# Substitutions in a minibinder against an OmpR/PhoB-type domain

The binder covers a largely nonpolar surface of an OmpR/PhoB-type domain-containing protein, where helices meet short strands and loops supply a more polar rim. The binder itself is a helical protein of 83 residues.

Target sequence: MQRTAQVDGRQLDLTYLEFELLAHLVAHPGRVHSRDHLVSTVWGYGHVGDGRTVDVHIARLRRKLGAGHRDTIRTVRRVGYKYVPAAAH

Starting binder sequence: SEAEKALEKLYEAIKEEFEKEGKEEKLKRLDKMMKTARERLRKGEAHIFILLYLQYKLKKVGVDIEDPKVKRLIDDFRKYLFQ

All structures and binding outcomes here are computed predictions, with no affinity measurements behind them.

At the start, the binder's third helix lays Ile48, Phe49, Leu52, Tyr53 and Tyr56 against the target, while Arg40, Glu45 and Lys59 make polar contacts. Each variant is built from and compared with the baseline, the best design so far.

## Variant 1: F82K

Binder Phe82, in the fourth helix, rests against target Gln6, Asp8 and Gly9. With lysine in its place, predicted binding is improved, and F82K enters the baseline. Lys82 makes no lasting target contact, suggesting that this polar edge has little use for an aromatic ring.

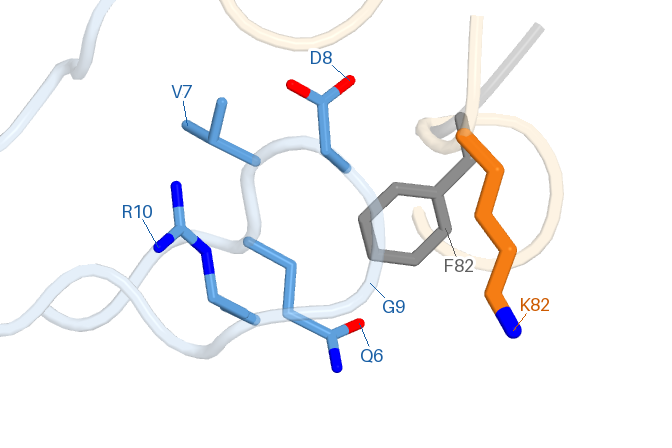
F82K beside target Gln6, Asp8 and Gly9, with the old side chain gray, the new one orange and target residues blue. These views use one predicted model apiece and draw its polar contacts as dashes; only those that persist from model to model count as bonds in the text.

## Variant 2: A46R

Ala46, in the loop before the binder's third helix, only grazes target His69. Arginine here is expected to hurt, and alanine stays. Arg46 hydrogen-bonds to target His69 and the Gly68 backbone and lies against Ala86 and Ala88. These added contacts do not explain the decline.

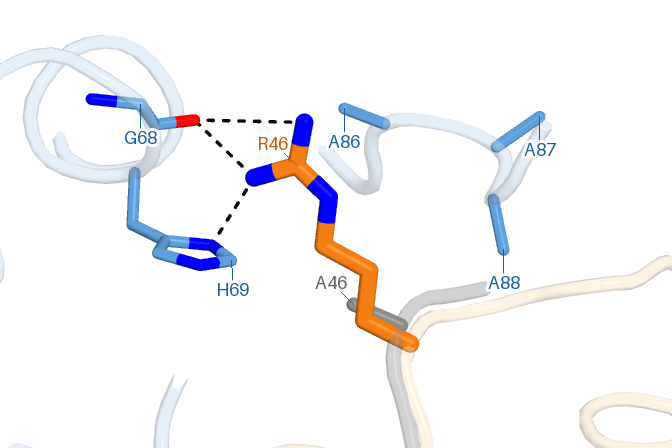
A46R with target Gly68, His69, Ala86 and Ala88.

## Variant 3: Y53R and Y56F

Both binder tyrosines contact target Ala27, and Tyr56 also meets Ala23 and hydrogen-bonds to His24. The modelled interface deteriorates sharply, and the pair is dropped. The binder can no longer be placed reliably. A charge beside a nonpolar patch or the missing hydroxyl at position 56 could be responsible.

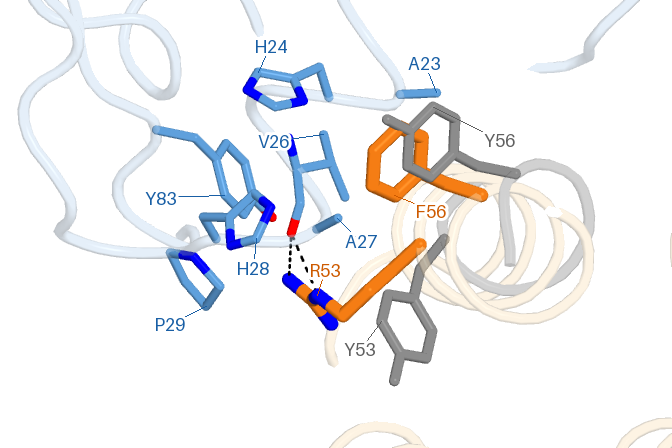
Y53R and Y56F near target Ala23, His24 and Ala27.

## Variant 4: E45M and R78N

Binder loop residue Glu45 hydrogen-bonds to target Tyr83 and leans on Pro85, whereas Arg78, in the fourth helix, has no consistent target partner. Predicted binding is greatly reduced, so the baseline stands. No dependable bound arrangement emerges. Methionine cannot match the carboxylate's hydrogen bond, although R78N may also contribute.

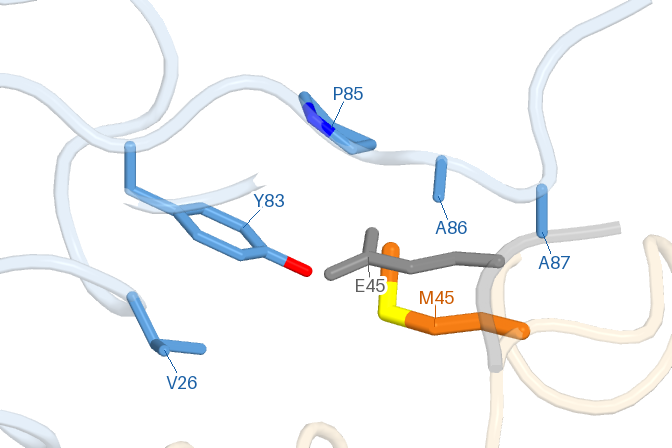
E45M near target Tyr83 and Pro85.

## Variant 5: E45L and I48V

Leucine replaces binder Glu45, the partner of target Tyr83 and Pro85, and valine shortens Ile48, which contacts target Val7. This pair is predicted to diminish binding severely and is discarded. The binding geometry becomes uncertain, perhaps because a polar anchor and some nonpolar bulk disappear together.

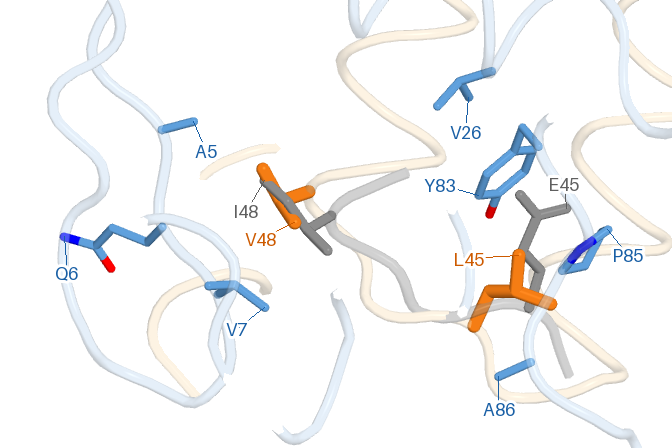
E45L and I48V with target Val7, Tyr83 and Pro85.

## Variant 6: R40K and E45D

Arg40, in the binder's second helix, hydrogen-bonds to the target Val26 backbone and contacts Pro29, while Glu45 engages target Tyr83. Both substitutions preserve charge. The modelled interface deteriorates greatly, and neither is kept. The complex has no well-defined arrangement, suggesting that reach and hydrogen-bond geometry matter beyond charge at one or both positions.

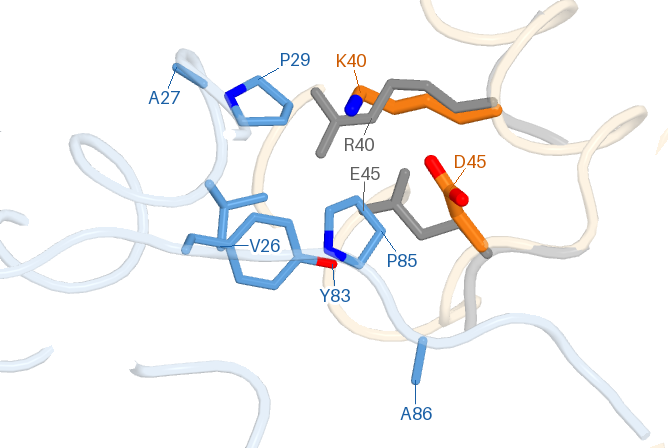
R40K and E45D, laid onto the earlier design's pose, near target Val26, Pro29 and Tyr83.

## Variant 7: E66L

Binder Glu66 occupies a loop without persistent target contact. Predicted binding is essentially unchanged by leucine, and the baseline keeps glutamate. Leu66 is likewise unengaged, which probably accounts for the indifference, although binder Ile48 gains a contact with target Gln6.

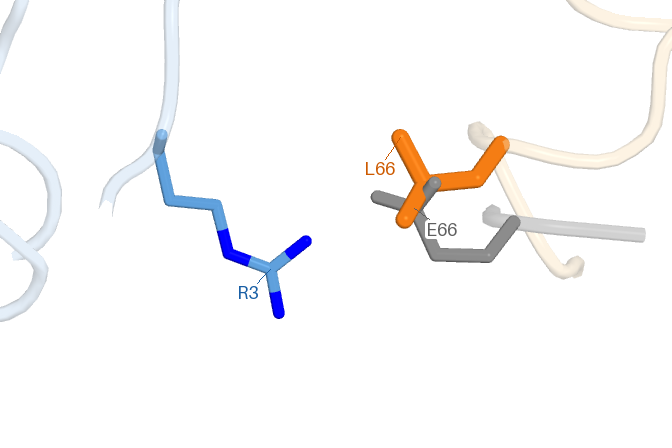
E66L with target Arg3.

## Variant 8: R40Y and L52I

Binder Arg40 bonds to the target Val26 backbone, and Leu52 sits against target Phe19 and Leu22. Together the substitutions are expected to hurt and are not retained. Tyr40 only brushes Val26 and Pro29, while Ile52 adds target Ala23. The binder shifts, with Glu45 losing its packing against target Tyr83 and gaining a hydrogen bond to the Ala86 backbone. Loss of the arginine anchor is a plausible cause, though not an isolated one.

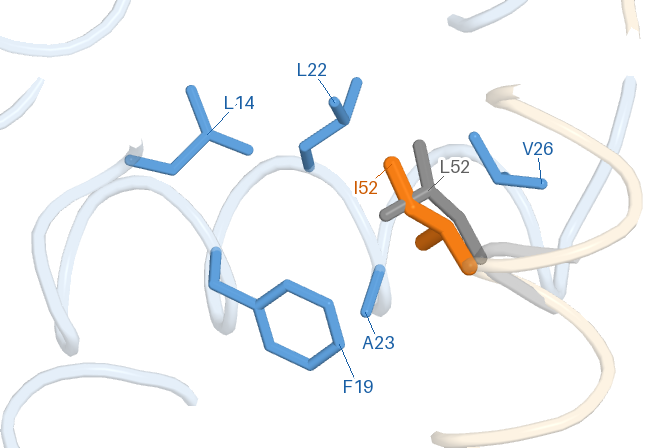
L52I among target Phe19, Leu22 and Ala23.

## Variant 9: H47K and K82N

Neither His47, in the binder's third helix, nor Lys82 holds a regular target contact. The modelled interface improves, and both substitutions are carried forward. Lys47 remains unengaged and Asn82 just reaches target Gly9, so the contacts neither explain the gain nor assign it to either change.

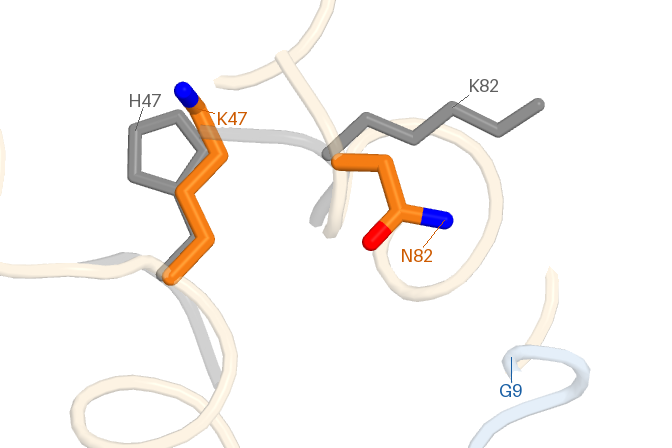
H47K and K82N with target Gly9.

## Variant 10: L51P and L52V

Binder Leu51 has no stable target partner, while its neighbor Leu52 contacts target Phe19 and Leu22. Predicted binding is sharply reduced, and the pair is rejected. Pro51 stays out of contact, Val52 adds target Ala23, and binder Ile48 and Phe49 gain target His69 and Leu22, respectively. Proline lacks a backbone amide hydrogen and may destabilize the main interface helix.

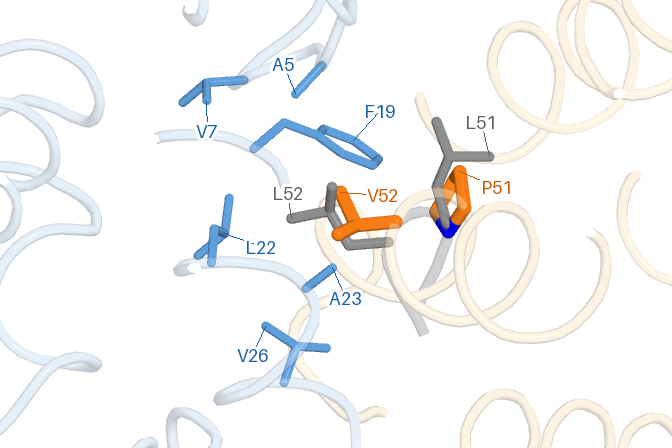
L51P and L52V near target Val7, Phe19, Leu22 and Ala23.

## Variant 11: Q55L and R78L

In the current baseline, binder Gln55 skims target Phe19, and Arg78 contacts target Gln6 and hydrogen-bonds to the Thr4 backbone. The two leucines are predicted to diminish binding and are set aside. Leu55 settles against Phe19 and Leu78 against target Ala5. This nonpolar contact may not repay the loss of hydrogen bonding at the rim.

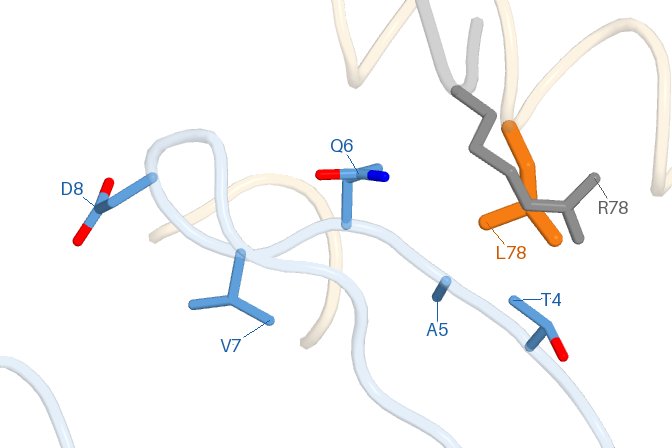
R78L beside target Thr4, Ala5 and Gln6.

## Variant 12: R40S and F49W

Binder Arg40 bonds to the target Val26 backbone, and Phe49 nestles among target Val26, Leu65, His69 and Tyr83. The modelled interface deteriorates severely, leaving the baseline as it is. No reliable placement is found. Serine is probably too short to keep the bond, and tryptophan may overfill the pocket; their effects cannot be separated.

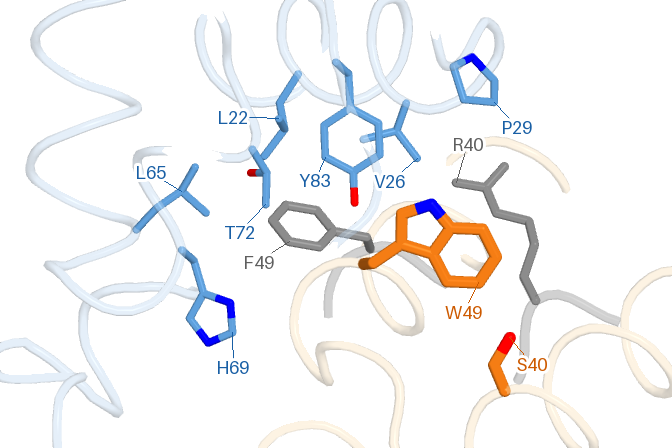
R40S and F49W with target Val26, Leu65, His69 and Tyr83.

## Variant 13: A46R

Binder Ala46, still in glancing contact with target His69, becomes arginine in a baseline that now includes Lys47 and Asn82. Predicted binding is greatly reduced, and alanine is retained. The binder's position is too uncertain for contacts to offer an explanation.

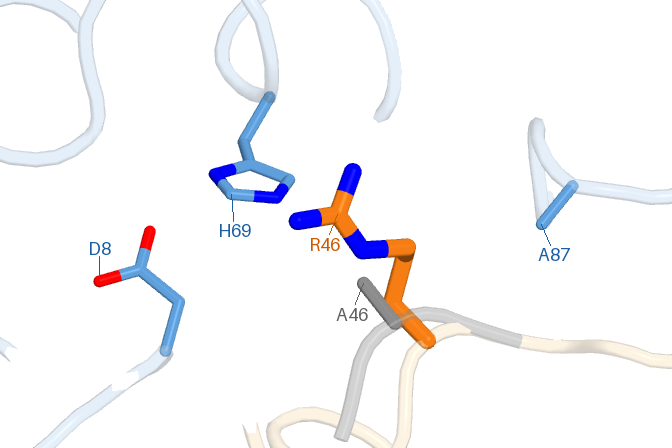
A46R with target Asp8, His69 and Ala87.

## Variant 14: L52V

Binder Leu52, against target Phe19 and Leu22, is shortened to valine. The substitution is predicted to boost binding and joins the baseline. Val52 keeps both partners and adds target Val7 and Ala23, while binder Lys59 is no longer close to the like-charged target Arg3. A smaller side chain may let the helix seat better. Because variant 10 differs only by L51P, the proline is implicated in that decline.

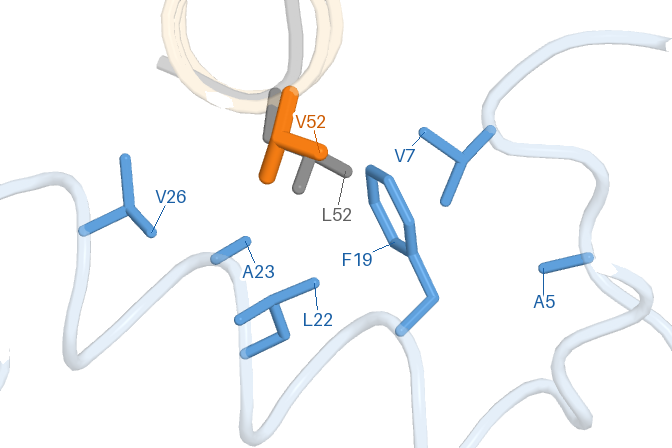
L52V among target Val7, Phe19, Leu22 and Ala23.

## Variant 15: E45Y and Q55H

Binder Glu45 hydrogen-bonds to target Tyr83, and Gln55 now bonds to the target Val7 backbone. Replacing both is expected to hurt substantially, and neither change is adopted. Tyr45 lies against target Tyr83 and Pro85, and His55 against Phe19, but both hydrogen bonds vanish. The binder shifts, and its Ile48 loses target Leu12. Ring contacts apparently do not compensate for the lost polar ones.

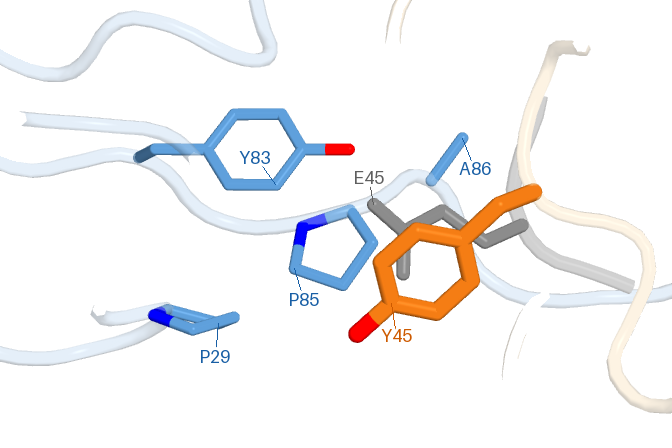
E45Y near target Pro29, Tyr83 and Pro85.

## Variant 16: A46R and I74Y

Binder Ala46 lightly contacts target His69 and Ala86, and Ile74, in the fourth helix, has no sustained target contact. The modelled interface improves, and both substitutions are kept. Arg46 recovers its contacts from variant 2 and adds a salt bridge to target Asp71, while Tyr74 stays off the interface. The bridge may help, but A46R alone is unfavorable in both earlier backgrounds, so the gain could depend on Tyr74, Val52 or both.

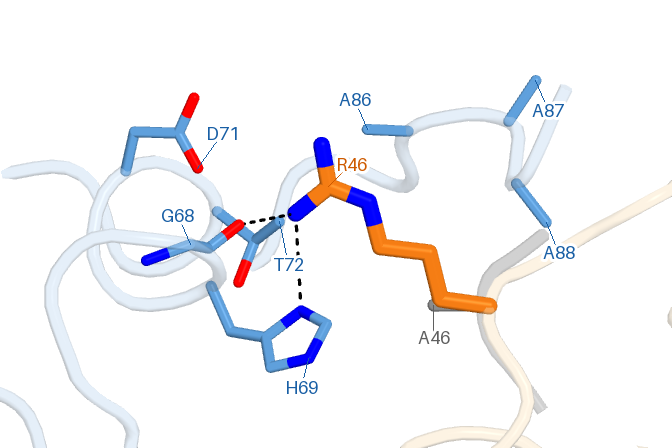
A46R with target Gly68, His69, Asp71, Ala86 and Ala88.

## The design combining A46R, H47K, L52V, I74Y and F82N

Variant 16 is the best design overall, with a confidently modelled interface and predicted binding greatly improved over the start.

Final binder sequence: SEAEKALEKLYEAIKEEFEKEGKEEKLKRLDKMMKTARERLRKGERKIFILVYLQYKLKKVGVDIEDPKVKRLYDDFRKYLNQ

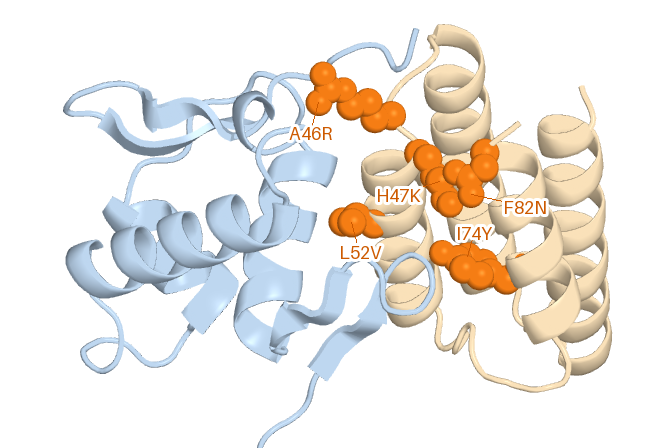
The final complex, with the target pale blue, the binder pale orange and side chains that differ from the start as orange spheres.

The predictions favor an intact third helix with a nonpolar face. Binder Ile48 covers target Val7 and Leu12, Phe49 fills the pocket by target Val26, Leu65 and Tyr83, and Tyr53 and Tyr56 cover target Ala27 and Ala23. At position 52, compact valine is preferred to leucine.

Around this core, the models favor polar side chains of suitable reach: binder Arg40 to the target Val26 backbone, Glu45 to target Tyr83, Gln55 to the target Gln6 backbone, and Lys59 and Arg78 to target Glu20 and Asp8. Binder Arg46 appears in an improved variant only where it reaches target Asp71, and position 82 fares better polar than as phenylalanine.

The predictions argue against proline in the interface helix and against trading rim hydrogen bonds for nonpolar contact. Every variant replacing binder Arg40 or Glu45 fares worse, as do those altering Phe49 or the interface tyrosines, although these cautions all rest on paired substitutions.